Student: The target is 5-carboxymethyl-2-hydroxymuconate isomerase from Gammaproteobacteria: MPHCIIEYAKPLEARLNPTELLNAVYEGASLSGLFEGPDIKIRAIAYEAFLTGAEKSAFIHVTARILNGRSLEQKQRLSSTVVKRLADLGLADISITVEIVEMESDSYAKYLT

The starting design is a 78-residue minibinder: NHFRSRAYRGAFSEEEDEAILAIFRSMSNRELDRAHPILFRLANETGSKALHRILFLLLDVLEEKQEAGEYHPNEQQQ

Predicted complex (target, then binder):
């Protein structure tokens, strides 16, 4: 159910395998207590052109798209557990941000094989 | 899964980290749930490394309790 989209600075790949970003976001979303593991969907895309505005050499931004109906406190728990796991990667000189975007549950469709 | 956050370790000594963890471990689940949104806002609005460290240590305690079956994210709604 949660769709986590990781956008990151391409030069970051010299400092880590992008799979480490997927794993960190998966762990953070799982530890939020809001989702079952099979429902967590994650993908990443690198950006070659970017500007951080804070003079950092790199960034990671996660958009966690979740079905509506969660409280503000539940969303704060999710964003904080995800940012914590990303911060624990120990990357220097980086901007890490997480945002929560609600999806309309009554129009969401799913098919798995 | 007794992973302890490594982020912002330099904000406090190891002894201070352990004291903060001991305090959080002594608190009720309701007290921890009430503290989280306050720490979340204070840390993110100020950018303080110390407040972020405290927030992450609180999350470590909640995660430990959840793994032990002693905490559920919606417990006060039951």
């Amino acid at each position: 159910m949660p769709h986590c989209i990781i956008e990151y600075a391409k030069p970051l790949e010299a400092r880590l395998n992008p799979t480490e970003l997927l794993n960190a976001v998966y762990e953070g979303a799982s530890l939020s207590g809001l989702f079952e593991g099979p429902d967590i969907k994650i993908r990443a895309i690198a950006y070659e052109a970017f500007l951080t505005g804070a003079e950092k050499s790199a960034f990671i931004h996660v958009t966690a798209r979740i079905l509506n109906g969660r409280s503000l406190e539940q969303k704060q728990r999710l964003s904080s557990t995800v940012v914590k796991r990303l911060a624990d990667l120990g990357l220097a000189d980086i901007s890490i941000t997480v945002e929560i975007v609600e999806m309309e549950s009554d129009s969401y469709a799913k098919y798995l094989t | 899964n007794h992973f302890r956050s490594r982020a912002y370790r330099g904000a406090f000594s190891e002894e201070e980290d352990e004291a903060i963890l001991a305090i959080f471990r002594s608190m009720s689940n309701r007290e921890l749930d009430r503290a989280h949104p306050i720490l979340f806002r204070l840390a993110n609005e100020t950018g303080s490394k110390a407040l972020h460290r405290i927030l992450f240590l609180l999350l470590d305690v909640l995660e430990e309790k959840q793994e032990a079956g002693e905490y559920h994210p919606n417990e006060q709604q039951q």

How does it sit?

Tutor: Its second and third helices lay H36, F40, F56 and L59 along a target helix, from Q76 to A87. Binder D60 and E63 form salt bridges with target K84, and the binder's opening loop hydrogen-bonds to target D88. All structures and outcomes here are computed, so experiments might tell a different story.

Student: What does E67→A do in the binder's third helix?

Tutor: The variant ranks higher and becomes the reference, the design that further substitutions build on and are compared with. Neither side chain holds a target contact, but binder Q66 and N74 gain hydrogen bonds to the backbone of target L31 and S32, respectively. The benefit may be indirect.

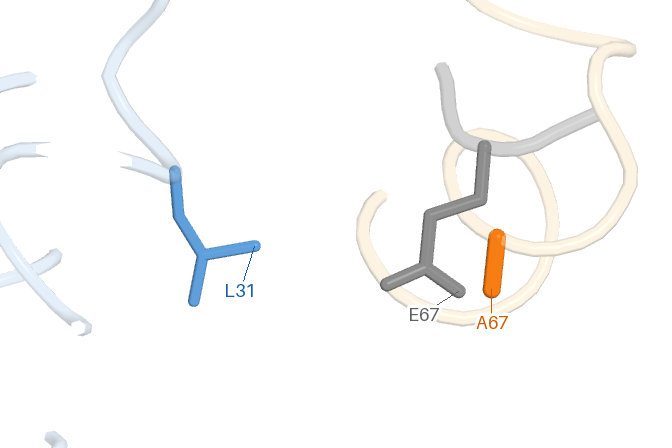
E67→A near target L31, with the old side chain gray, the new one orange and the target blue. Each close-up shows one of several predicted models, with close polar atoms joined by dashes; the text goes by what most predictions agree on, which may be fewer bonds.

Student: And F40→Q, F56→M, L59→A and Q66→V together?

Tutor: That ranks far lower. The pose shifts, and Q40 only grazes target Q76, where phenylalanine lay against Q76 and S80. M56 and A59 still meet target K84, while V66 loses the bond to target L31. Reduced hydrophobic bulk is a plausible cause, though no substitution is isolated.

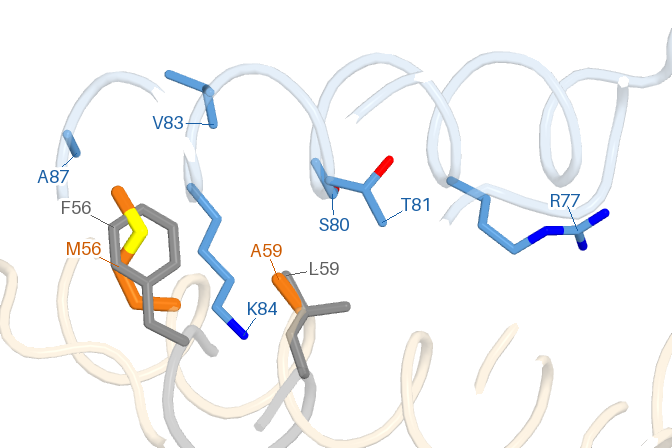
F56→M and L59→A beside target S80, V83, K84 and A87.

Student: What about R9→S, P37→A, R41→E and L62→Y?

Tutor: This variant ranks lower. In the second helix, P37 rested on target E73, whereas A37 and E41 merely brush target Q76 in an altered pose. S9 has no lasting contact and Y62 hardly reaches target R77, leaving the cause unclear.

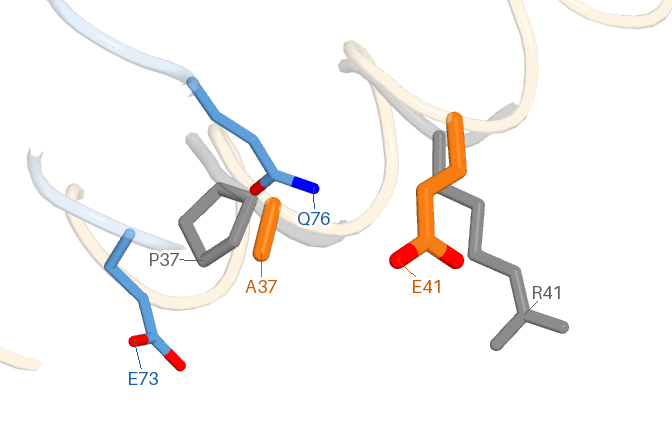
P37→A and R41→E with target E73 and Q76.

Student: How does D33→A fare in the second helix?

Tutor: It ranks lower. Aspartate formed a salt bridge with target R77, which alanine cannot do, and binder H36 and Y71 also lose their hydrogen bonds to that arginine. The negative charge probably helps position it for several partners.

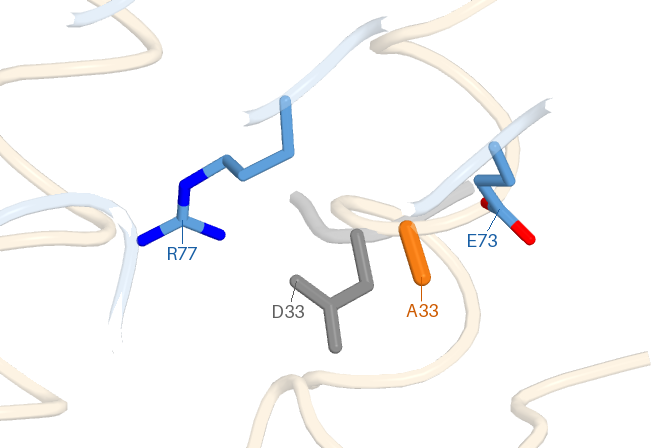
D33→A with target E73 and R77.

Student: Suppose we combine S5→R, F56→L, L59→A and Q66→I?

Tutor: The result ranks far lower, with no reliable placement on the target. F56 and L59 previously covered target S80, V83 and K84. Shrinking both may undermine that packing, but the new contacts are unknown.

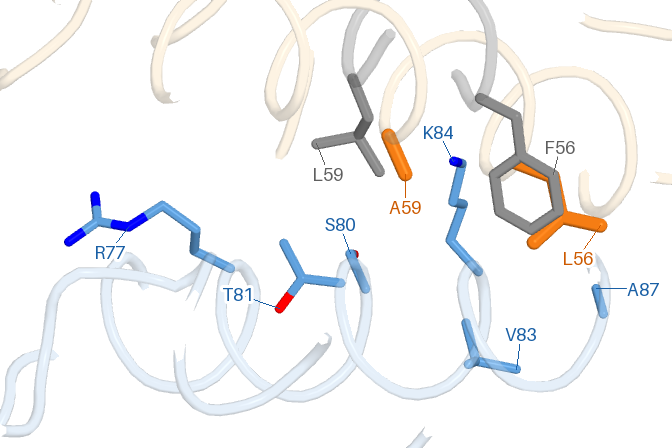
F56→L and L59→A with target S80, V83, K84 and A87.

Student: And S5→A alone, in the opening loop?

Tutor: It ranks about level, so the reference stays. Removing the hydroxyl ends a hydrogen bond to target D88, and binder R6 lets go of that residue too, while binder R4 gains a salt bridge with target E20. The loop seems able to trade partners.

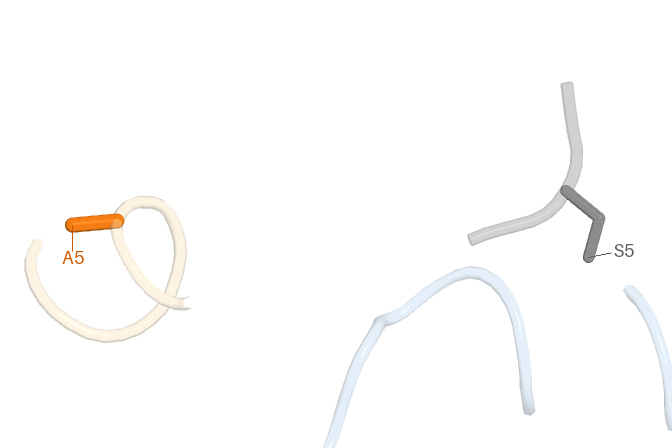
S5→A, with the old binder laid onto the new pose.

Student: What happens with R6→K, H36→Y, F56→R and L59→S?

Tutor: They rank far lower, and no dependable pose emerges. F56 and L59 had both leaned on target K84. A charged residue and a small polar one may suit its hydrocarbon stem poorly, though H36→Y or R6→K could also contribute.

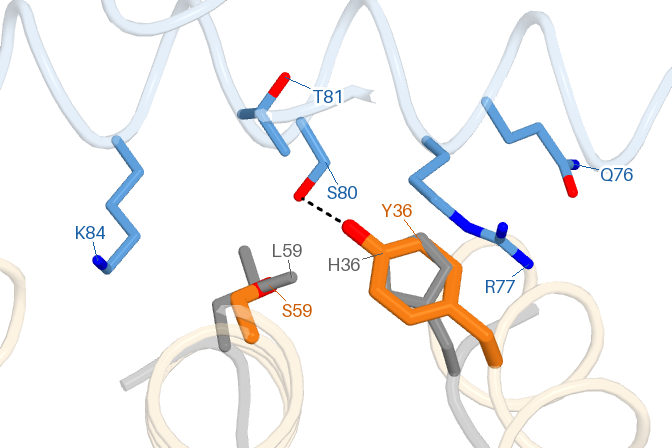
H36→Y and L59→S with target Q76, R77, S80 and K84.

Student: What of E70→L, in the loop after the third helix?

Tutor: The ranking is essentially unchanged, and it is not kept. Neither residue engages the target steadily. Binder S5 and R6 lose their bonds to target D88, again suggesting these are dispensable.

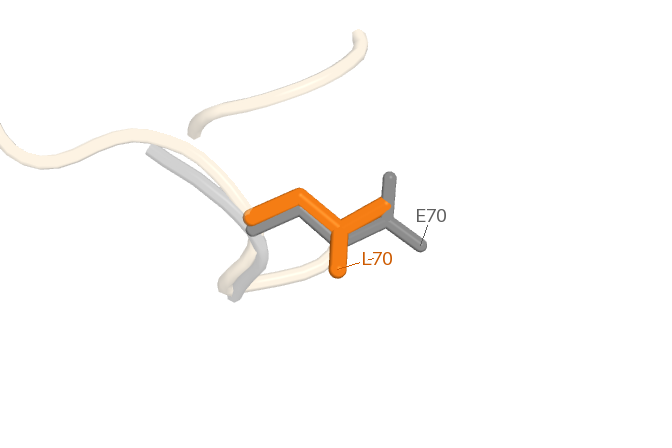
A close-up of E70→L.

Student: How about N1→R, S5→D, F40→D and D60→L?

Tutor: Far lower, without a trustworthy pose. The set removes the ring that lay on target Q76 and S80 and the charge that paired with target K84. It also puts an acid where serine bonded to the acidic target D88. Any of these could hurt.

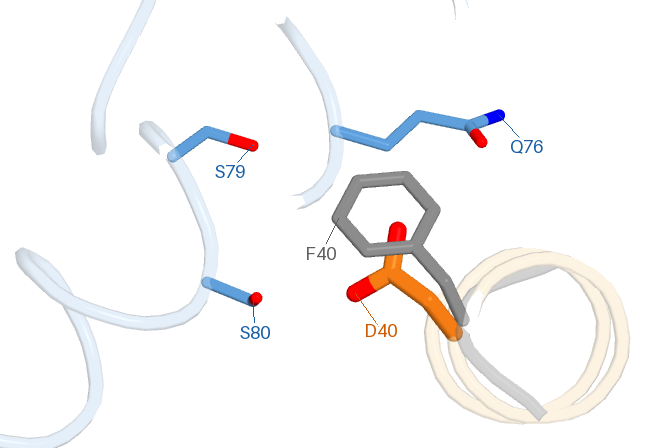
F40→D laid onto the earlier pose, with target Q76, S79 and S80.

Student: What does H36→Y do by itself?

Tutor: It ranks far lower. Histidine hydrogen-bonded to target R77 and S80. Tyrosine keeps the packing and the S80 bond but exchanges the R77 bond for one to the target's Q76 backbone. The larger ring may fit less comfortably, although the contacts hardly explain so large a drop.

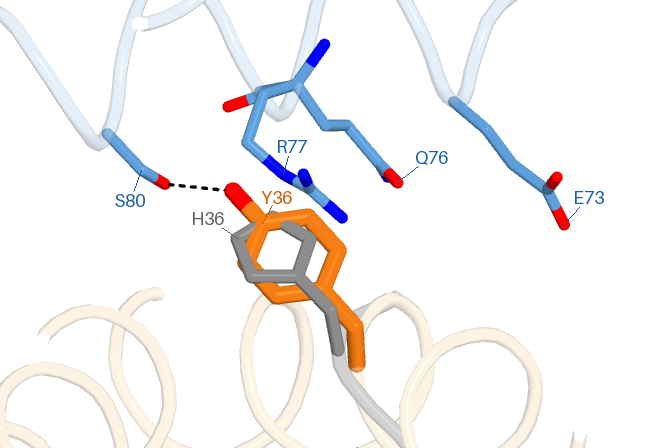
H36→Y among target E73, Q76, R77 and S80.

Student: And L62→Y by itself, in the third helix?

Tutor: This also ranks far lower. Leucine only skimmed target R77, while tyrosine presses against it and hydrogen-bonds to it. However, binder H36 loses its bond to that arginine, and binder N74 loses those to the backbone of target S32 and G33. A new contact can apparently cost more than it brings.

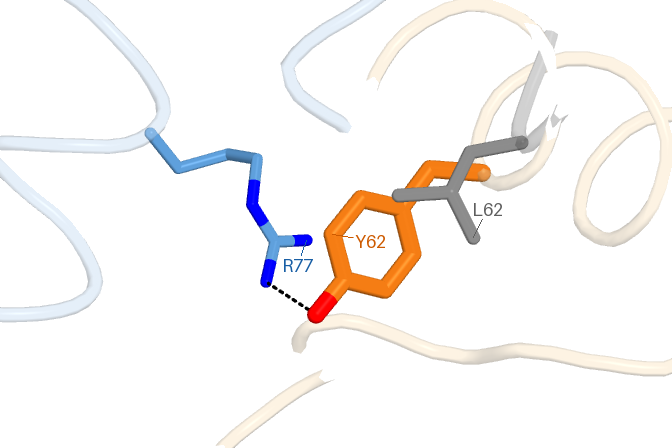
L62→Y beside target R77.

Student: What comes of H2→L, R4→N, H52→F and E70→L?

Tutor: This variant ranks higher and becomes the reference, carrying all four forward. None of these positions has a steady target contact before or after. Binder R6 leaves target D88 for a salt bridge with target E20 and packing against target L91, which may help. E70→L alone made little difference, and no single substitution can take the credit.

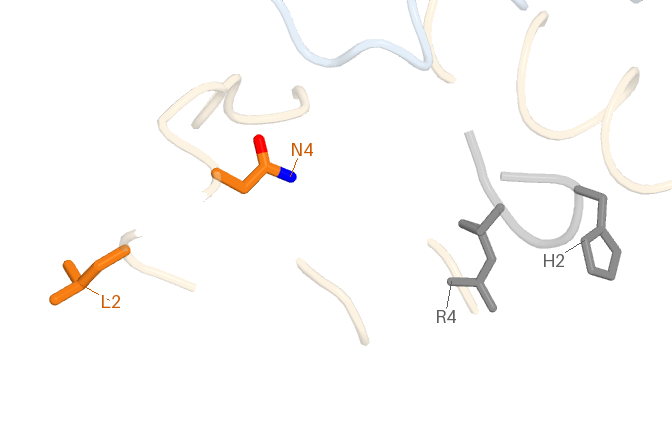
H2→L and R4→N, with the old binder laid onto the new pose.

Student: From there, what does Q66→V do in the third helix?

Tutor: It ranks lower. Glutamine now only brushes target L31, and valine has no lasting contact. Binder N74 loses its bonds to target S32 and Q74, so the substitution may disturb the binder's closing loop.

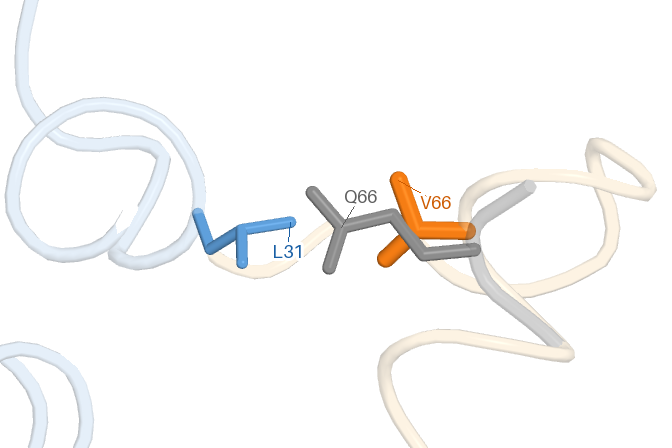
Q66→V near target L31.

Student: And N74→R, within that loop?

Tutor: Lower as well. Asparagine bonded to target Q74 and the backbone of target S32 and G33. Arginine bonds only to Q74, through its own backbone, and binder E63 loses its salt bridge with target K84. The short amide seems better matched to this site.

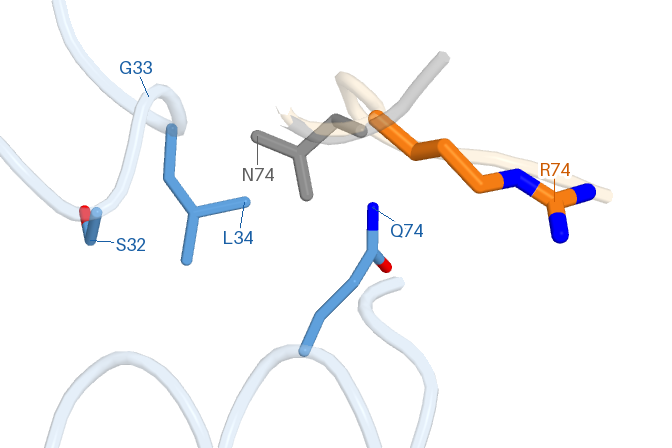
N74→R with target S32, G33, L34 and Q74.

Student: What if F3→P, R6→K and D33→V accompany N74→R?

Tutor: The combination ranks far lower. The binder shifts, K6 bonds to target D88 instead of E20, and V33 cannot pair with target R77. R74 finds new partners, including a salt bridge with target E36, but these apparently fail to compensate.

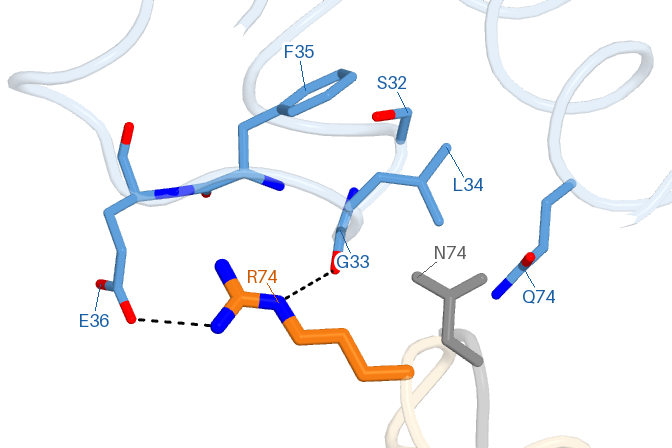
N74→R with target G33, L34, F35 and E36.

Student: And R6→H, H36→E, F56→E and L59→Q?

Tutor: That variant ranks far lower and cannot be placed with confidence. It removes the arginine paired with target E20 and puts acidic or polar side chains at three positions that lay against the target helix. Lost packing is a likely contributor, though the effects cannot be separated.

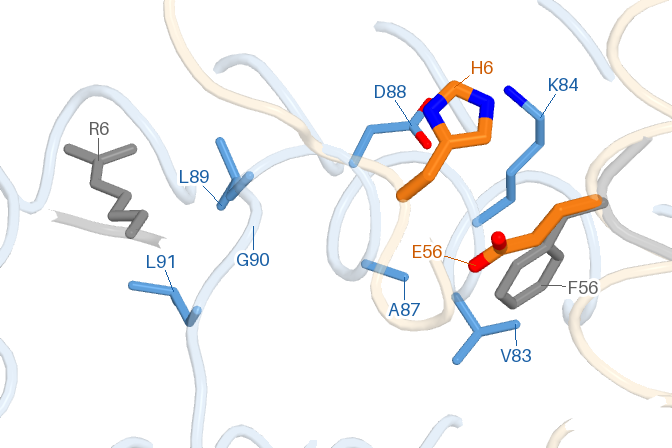
R6→H and F56→E laid onto the earlier pose, with target V83, K84, A87, G90 and L91.

Student: Which design is best overall?

Tutor: The one carrying E67→A, H2→L, R4→N, H52→F and E70→L, which ranks far higher than the start and has a confidently predicted interface: NLFNSRAYRGAFSEEEDEAILAIFRSMSNRELDRAHPILFRLANETGSKALFRILFLLLDVLEEKQAAGLYHPNEQQQ

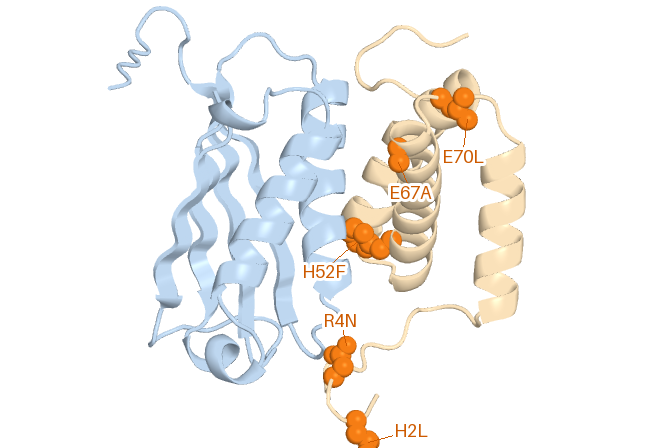
The final complex, with the target pale blue, the binder pale orange and side chains that differ from the start as orange spheres.

Student: So what does this target want from a binder?

Tutor: The predictions favor bulky hydrophobic side chains at binder 40, 56 and 59 against the target helix, though these were only changed in groups. They favor histidine over tyrosine at 36, aspartate at 33 for target R77, and asparagine at 74 for the backbone of target S32 and G33, perhaps supported by glutamine at 66. The best design also keeps acids at 60 and 63 facing target K84 and R85, and arginine at 6 facing target E20.

For predicted binding, avoid shrinking the hydrophobic patch or making it polar, removing the charge at 33, or placing tyrosine at 36 or 62 or arginine at 74. The gains here come from positions without steady target contacts, with the contacting side chains left in place.